# A nanobody against the hydrogenase maturation factor HypA

The target was HypA from Vibrio sp. vnigr-6D03.

Target sequence: MHEMSICESIVQTLDQQAQQQSFSRVKTVCLEIGQLASVEIDALTFCFDVVANDTIAHGAELVIERVAGSAWCEPCQRTVALEARYSPCQYCGSFGLLLTGGDEMRIKEVEVN

Starting nanobody, numbered sequentially along the chain: QVQLVESGGGLVQAGGSLRLSCAASGYTDSIYLMGWFRQAPGKEREGVAAMFIEDGSTLYADSVKGRFTISRDKGKNTVYLQMDSLKPEDTATYYCAALLSSSFSGSGSQWGQGTQVTVSS

The predicted pose of the binder on its target:
Amino acid sequence: MHEMSICESIVQTLDQQAQQQSFSRVKTVCLEIGQLASVEIDALTFCFDVVANDTIAHGAELVIERVAGSAWCEPCQRTVALEARYSPCQYCGSFGLLLTGGDEMRIKEVEVN
Amino acid sequence: QVQLVESGGGLVQAGGSLRLSCAASGYTDSIYLMGWFRQAPGKEREGVAAMFIEDGSTLYADSVKGRFTISRDKGKNTVYLQMDSLKPEDTATYYCAALLSSSFSGSGSQWGQGTQVTVSS
């Protein structure tokens, strides 16, 4: 479900860019997907193959770059790694850390004809 | 391991209907996403429809929206593709595919052998 909406947004963005920049085929789409973004990569790729059908992105290679989770821990005054969005700080056990990375979902670059 | 077997393909006149079935067997508890793809000779394989097994959410290629419907049985081990208002451009080999949970290790997509759909003018 989440992956479906992401794929629809990607193709809509590509269509808009193609109209603005006059390209007609997308060869590669590189995405930045954070580890905390709650996105299953295999499902995203599967759904992309359906949504990209009959668009300029048909047959395009989908390249995923994962971004590790990170957050600022105010009590520790340091950035700590997170494997899950609501995990406590591994050093002091504090909750409610301020995310600093790992929730990205964006198109990083596109290779066109 | 999971095995997928498609059935229901055939020859039909334009405007007609077909219903494809994809029966899954083996370690099916790990399947979370199933879909249909098709490939005409000399063309790239393309996605047609997909369904998330847990909540039944569906996704369709633009060219088939309103004409094709993906569905499943109560056992969740068989998905169907109801194809209405068929056009000659729907002619292709149709493949069922499933994604398996990565928690089992060695997960990934599983594919059937394909079933031929031919739509004549």
């Amino acid at each position: 479900m989440h992956e479906m909406s992401i794929c629809e947004s990607i193709v809509q963005t590509l269509d808009q860019q193609a109209q603005q920049q006059s390209f007609s085929r997308v060869k590669t789409v590189c995405l930045e997907i954070g580890q905390l973004a709650s996105v299953e990569i295999d499902a995203l790729t599967f759904c992309f193959d359906v949504v990209a059908n009959d668009t300029i992105a048909h047959g395009a290679e989908l390249v995923i770059e994962r971004v590790a989770g990170s957050a600022w821990c105010e009590p520790c005054q340091r950035t700590v790694a997170l494997e899950a969005r609501y995990s406590p700080c591994q050093y002091c056990g504090s909750f409610g850390l301020l995310l600093t990375g790992g929730d990205e979902m964006r198109i990083k670059e596109v290779e066109v004809n | 391991q999971v095995q997928l077997v498609e059935s229901g393909g055939g020859l039909v006149q334009a405007g007609g209907s077909l219903r494809l079935s994809c029966a899954a067997s083996g370690y099916t508890d790990s399947i979370y996403l199933m879909g249909w793809f098709r490939q005409a000779p000399g063309k790239e394989r393309e996605g047609v429809a997909a369904m998330f097994i847990e909540d039944g959410s569906t996704l369709y290629a633009d060219s088939v929206k309103g004409r094709f419907t993906i569905s499943r049985d109560k056992g969740k081990n068989t998905v169907y593709l109801q194809m209405d208002s068929l056009k000659p451009e729907d002619t292709a080999t149709y493949y069922c595919a499933a994604l398996l949970s990565s928690s089992f290790s060695g997960s990934g997509s599983q594919w059937g052998q394909g079933t031929q759909v031919t739509v004549s003018s």

Every structure and binding effect here was predicted by a model, and none was measured.

## CDR1, CDR2 and the target's helices

Round 1 paired L33->S in CDR1 with L59->R in CDR2, and it ranked far worse than the starting design. L33 had rested against the target's A43 and F46, and L59 against its M4, E8, C47 and V51. With both leucines turned polar, the model could not place the nanobody reliably. Lost hydrophobic contact was a plausible cause, though either edit could have been responsible.

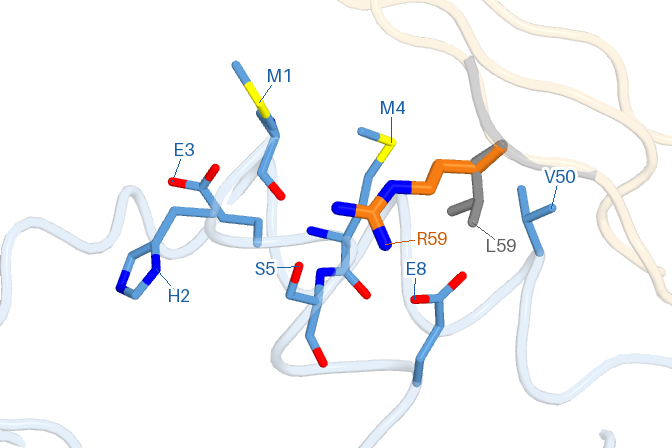
L59->R overlaid on the earlier pose near target M4, E8 and V50, with the old side chain gray, the new one orange and the target blue. Dashes in these pictures mark polar contacts in a single prediction; a bond that most other predictions lack is treated as absent in the text.

In round 2, F52->H in CDR2 and A97->H in CDR3 came out far behind in the prediction. F52 had covered the target's M4, A43 and C47, while A97 sat against its F46. No dependable pose emerged. Histidine is more polar than either residue and much larger than alanine, so crowding beside the target's F46 was one possibility.

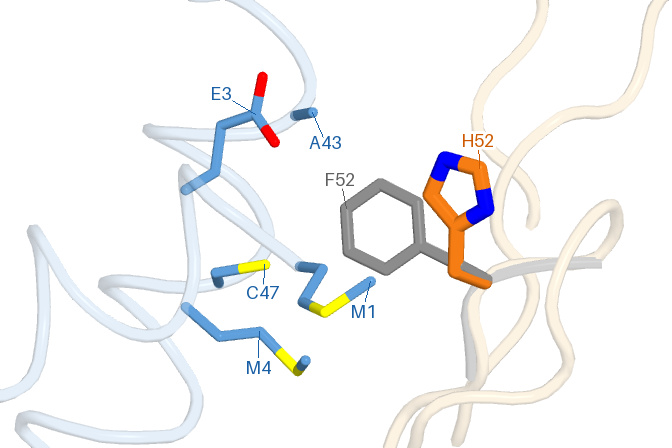
F52->H overlaid on the earlier pose near target M4, A43 and C47.

Round 3 tried S57->Y and L59->V, both in CDR2, and was expected to reduce affinity. The tyrosine kept serine's contact with the target's M4 and reached M1 too. The shorter valine held the target's M4 and V51 and met V50, but gave up E8 and C47. Perhaps reach mattered at position 59, or the ring fitted poorly at 57.

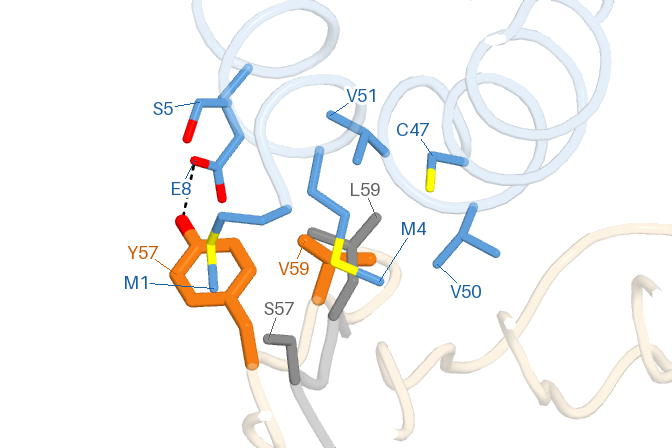
L59->V and S57->Y near target M1, M4, E8, C47, V50 and V51.

Round 4 made two CDR1 edits, Y32->L and G35->V, leaving the nanobody far less likely to bind, by the model. Y32 had lain against the target's E40 and A43, and G35 had only grazed its F46. The variant's placement was uncertain. Glycine has no side chain, so valine may have intruded on space that the target's ring needed.

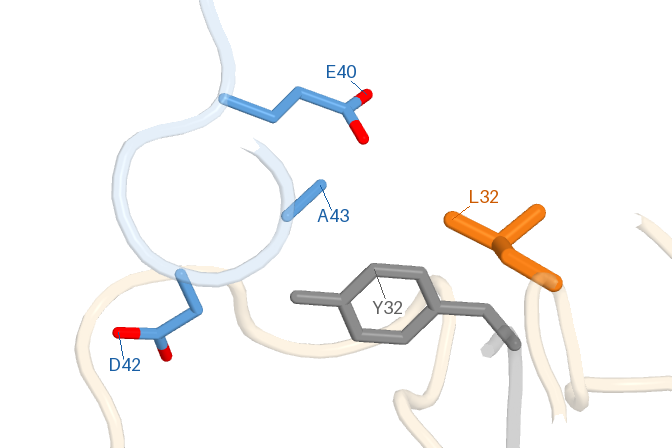
Y32->L near target E40, D42 and A43.

## Around the target's F46

Round 5 combined G35->K with L99->I in CDR3, and it ranked far worse. L99 had spanned the target's D42, A43 and F46, and the new complex could not be modelled with confidence. Isoleucine kept the hydrophobic character but changed the branching, while lysine put a long, charged chain beside the target's F46. Lysine looked the more disruptive edit, but was not tested alone.

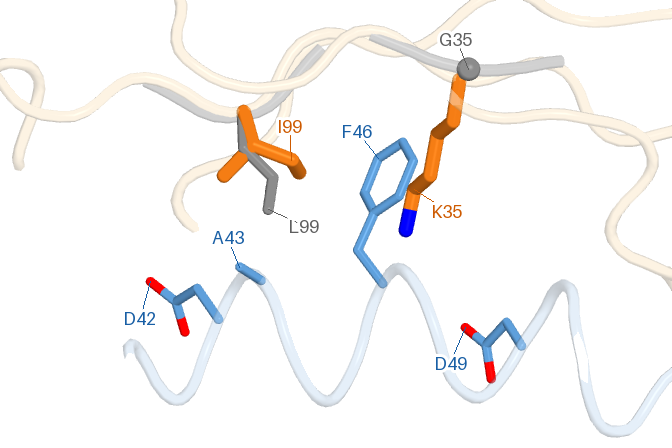
L99->I and G35->K overlaid on the earlier pose near target D42, A43, F46 and D49.

The CDR3 edits of round 6, A98->F and L99->A, were expected to hurt badly. A98 had just brushed the target's F46, so the pair added bulk at a marginal contact while removing most of the leucine that covered that ring. Either might explain why no reliable pose remained.

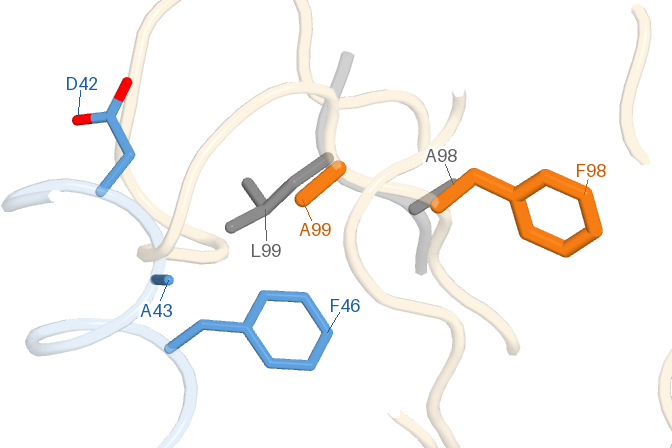
L99->A and A98->F overlaid on the earlier pose near target D42, A43 and F46.

With G35->N and the CDR3 edit S102->G, round 7 fell far behind in the prediction. The binding pose was again uncertain. S102 had made no lasting contact with the target, so suspicion fell on the asparagine beside the target's F46, although glycine could also have loosened CDR3.

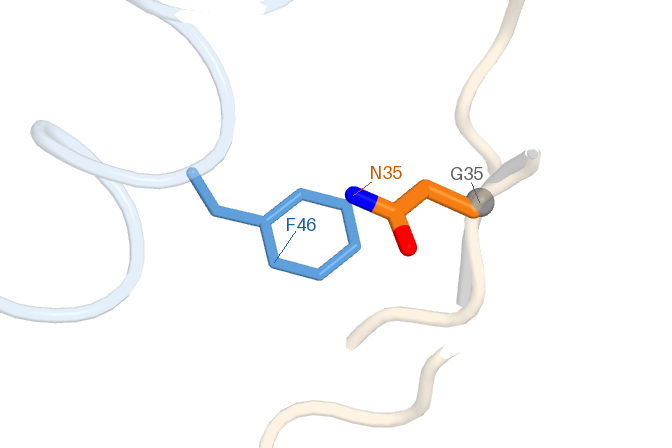
G35->N overlaid on the earlier pose near target F46.

Round 8 brought S57->D in CDR2 and S109->P in CDR3, which were expected to enhance affinity. Aspartate kept the contact with the target's M4. S109 had had no stable partner, but proline settled against the target's F46. Its nonpolar ring suits an aromatic neighbor and may have stiffened the loop, though the credit could not be divided. This variant replaced the starting design as the current lead.

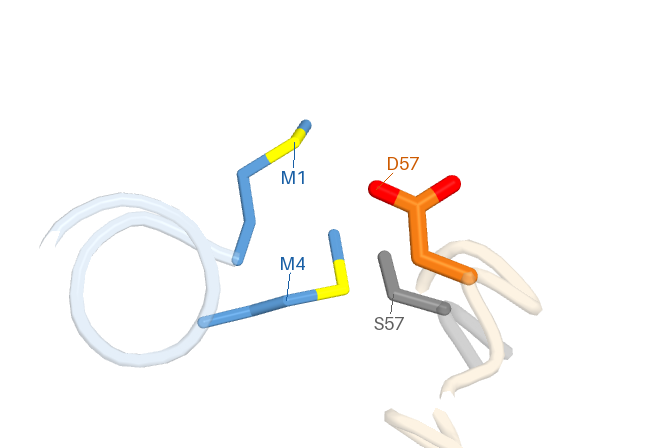
S57->D near target M1 and M4.

In round 9, L59->N and A97->D ranked far worse than the current lead. L59 had been touching the target's M4, C47, V50 and V51, and A97 its F46. The model found no convincing arrangement for the variant. Short polar groups probably suited these surfaces poorly, especially a charge pressed against an aromatic face.

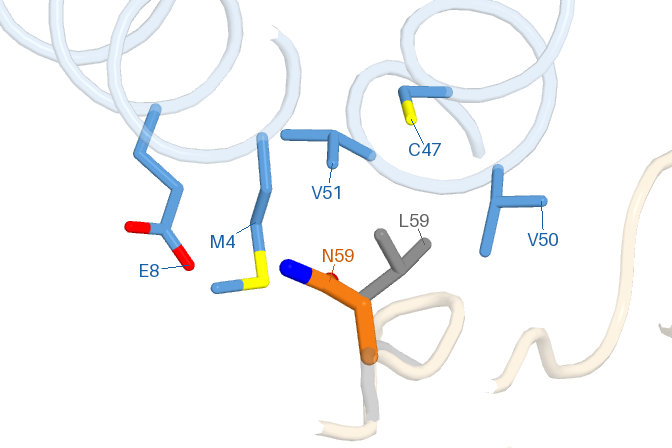
L59->N overlaid on the earlier pose near target M4, C47, V50 and V51.

## The rim from the target's N terminus to D42

Round 10, with Y32->D and L33->N in CDR1, was far less likely to bind, by the model. In the current lead, Y32 hydrogen-bonded to the target's E3 and touched A43, while L33 covered its A43, F46 and C47. No trustworthy pose survived. Aspartate might have repelled the target's E3, and asparagine would have been a poor substitute for leucine on that nonpolar patch.

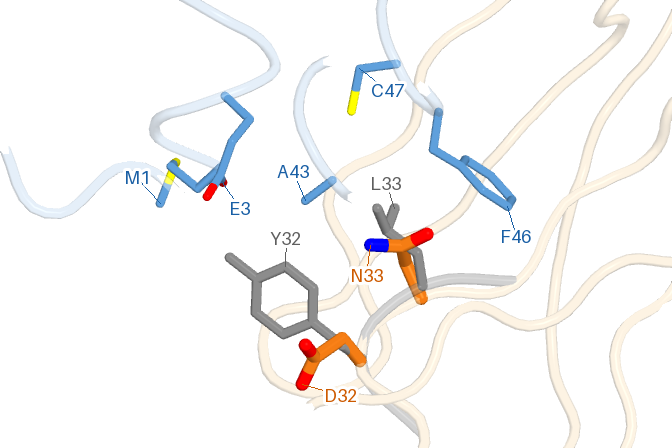
L33->N and Y32->D overlaid on the earlier pose near target E3, A43, F46 and C47.

Round 11 introduced F52->L in CDR2 and F104->L in CDR3, and it ranked about the same. Position 52 traded the target's M4 and C47 for M1, position 104 stayed against the target's E40, and the binder's D57 lost touch with M4. Neither aromatic ring seemed essential, which pointed toward A97->H as the trouble in round 2. The current lead was unchanged.

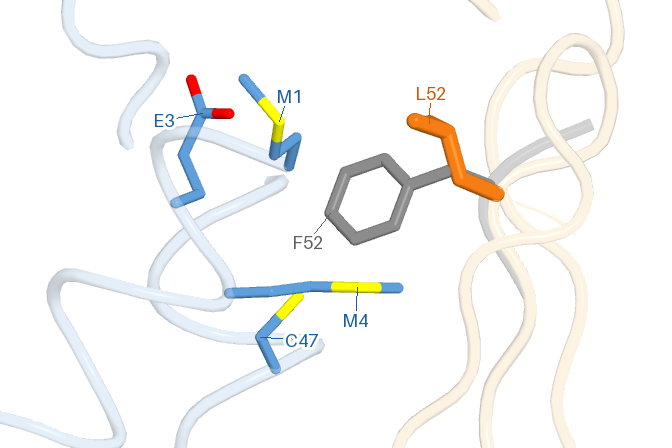
F52->L near target M1, M4 and C47.

Round 12 took L59->R with F104->S and came out ahead in the prediction. Arginine gave up the target's C47 and V50, kept M4 and V51, and formed a salt bridge with E8. Its long stem could cover nonpolar surface while its tip reached the acid. Serine left the target's E40 and only skimmed D42. The salt bridge was an appealing explanation, though not an isolated one, and the result cast suspicion on L33->S in round 1. Both edits entered the current lead.

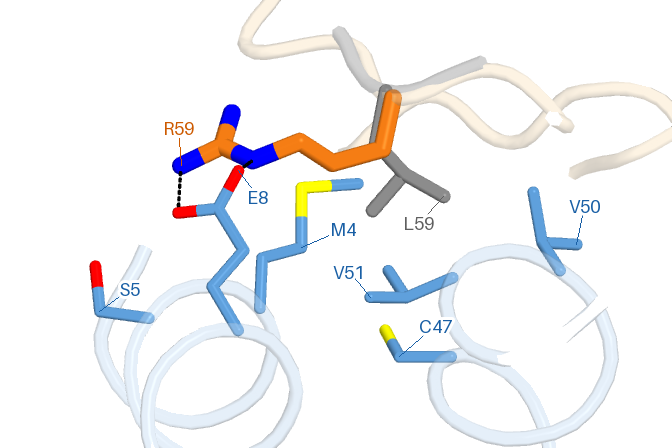
L59->R near target M4, E8, C47, V50 and V51.

## The binder's position 35 and CDR3

In round 13, G35->R and the CDR3 edit G108->S were expected to reduce affinity sharply. These glycines had lightly touched the target's F46 and D42, respectively, and without them the pose was unresolved. Arginine probably found too little room, although serine might also have disturbed the loop's shape.

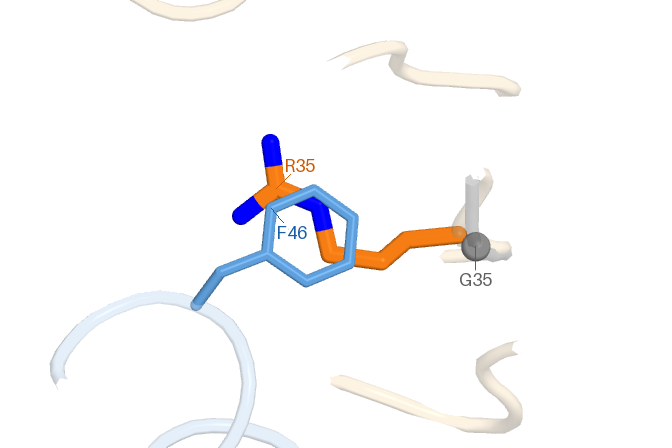
G35->R overlaid on the earlier pose near target F46.

Round 14 tested G35->F with S105->Y in CDR3, and it ranked far worse. The nanobody adopted a different pose. Position 35 left the target's F46 for Y86, S87, P88 and F95, and position 105 went from grazing the target's D42 to grazing E83. Nonpolar, polar and charged replacements for G35 had now all accompanied large predicted losses, suggesting a lack of space in the original pose.

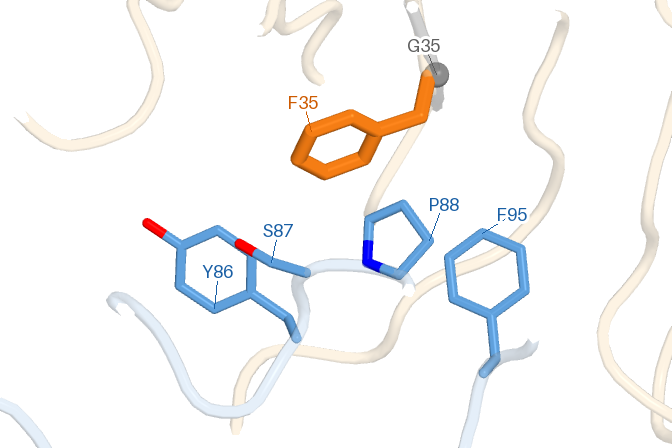
G35->F near target Y86, S87, P88 and F95, with the earlier binder overlaid on the new pose.

## From the CDRs to the target's E8 and M1

The edits of round 15, L33->P in CDR1 and R59->L in CDR2, finished far behind in the prediction. Proline kept the target's F46 but lost A43, and leucine regained the target's C47 at the cost of the E8 salt bridge. The binder's Y32 picked up the target's E40, but in the framework G47 lost its backbone hydrogen bond to the target's D49, and E46 came near the like-charged target D54. Since leucine at 59 had served in earlier leads, proline probably added damage of its own.

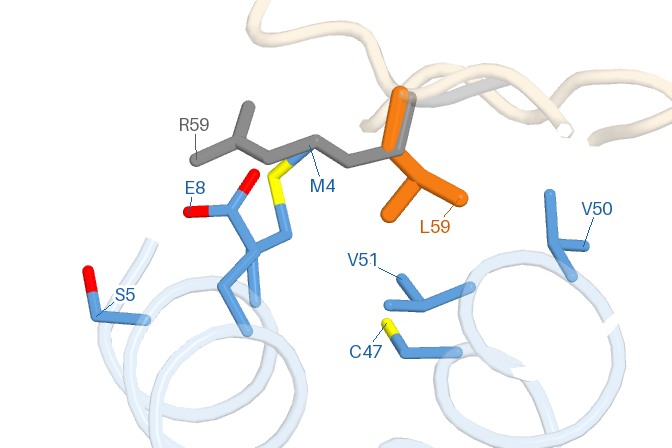
R59->L near target M4, E8, C47 and V51.

Round 16 joined L99->N to S105->K in CDR3, a pair expected to hurt greatly. L99 had covered the target's D42, A43 and F46, whereas S105 had scarcely met D42. The model could not settle on a pose, and the loss of leucine's nonpolar surface seemed the likelier cause.

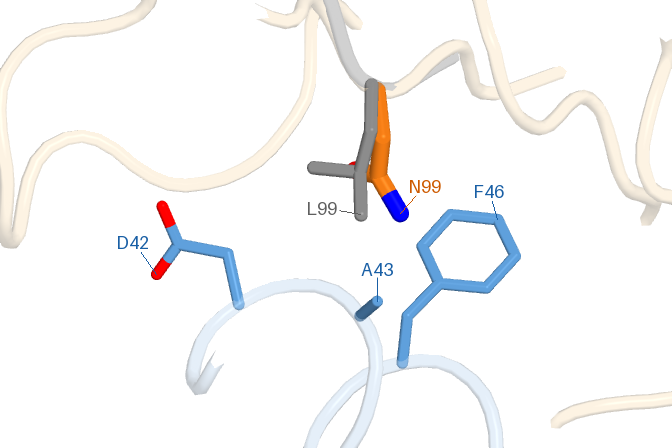
L99->N overlaid on the earlier pose near target D42, A43 and F46.

In round 17, the CDR2 edits M51->L and D57->W made binding far less likely, by the model. D57 had hydrogen-bonded to the backbone of the target's M1 and rested on M4. Tryptophan lost that bond and only brushed M4, while position 51 lost its faint touch on the same residue. Together with round 3, this suggested that position 57 preferred a small polar group to a large ring.

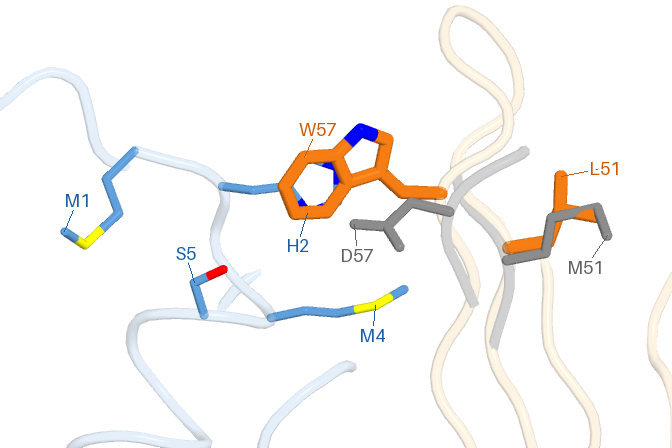
D57->W and M51->L near target M1 and M4.

Round 18 combined F52->D in CDR2 with S105->K in CDR3, and it ranked better. Aspartate kept the target's M1 but released M4 and C47, and lysine, like serine, only grazed the target's D42. Around them, the binder's L33 gained the target's M1 and C47, Y32 moved from A43 to M1, and D57 came off M4. Removing the ring may have let the target's N terminus settle against CDR1, and lysine may have suited the acidic surroundings, but the contacts did not single out a cause. Both edits were kept, and lysine's being tolerated here further implicated L99->N in round 16.

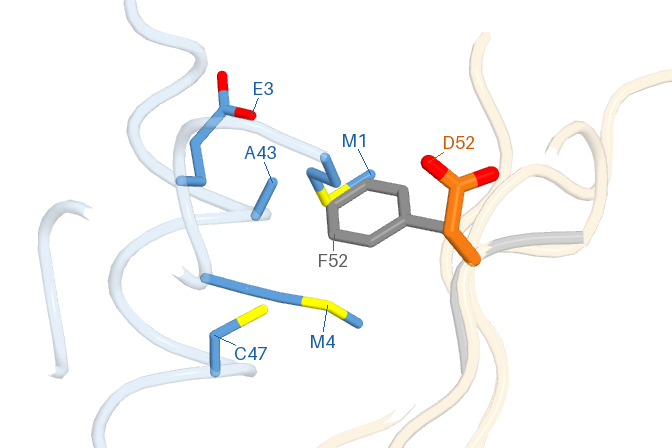
F52->D near target M1, M4 and C47.

## The whole interface

The best design came from round 18 and carried F52->D, S57->D, L59->R, F104->S, S105->K and S109->P. It ranked far better than the start, with a confidently predicted interface.

Final nanobody: QVQLVESGGGLVQAGGSLRLSCAASGYTDSIYLMGWFRQAPGKEREGVAAMDIEDGDTRYADSVKGRFTISRDKGKNTVYLQMDSLKPEDTATYYCAALLSSSSKGSGPQWGQGTQVTVSS

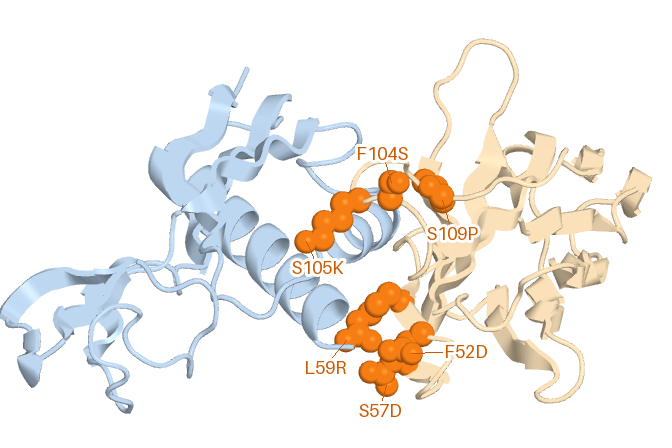
The final complex, with the target pale blue, the binder pale orange and the side chains that differ from the start as orange spheres.

The predictions favored a snug nonpolar enclosure for the target's F46, built from the binder's L33, F37, A50, A97, L99 and P109. They favored leucine at 33 and 99, a small nonpolar residue at 97, and glycine at 35.

Around that center, the model preferred polar partners. The binder's R59 lay along the target's M4 and V51, hydrogen-bonded to S5 and paired with E8. The binder's D55 and D57 bonded to the backbone of the target's M1, and position 52 needed no aromatic ring. Further hydrogen bonds tied the binder's G47 to the target's D49 and N53, its S63 to D54, and its G106 to D42.

Because the edits came in pairs, these preferences remain inferences. The predictions argued against any side chain at 35, polar or shortened replacements for L33 and L99, bulk or charge at 97, short side chains at 59, and large rings at 57.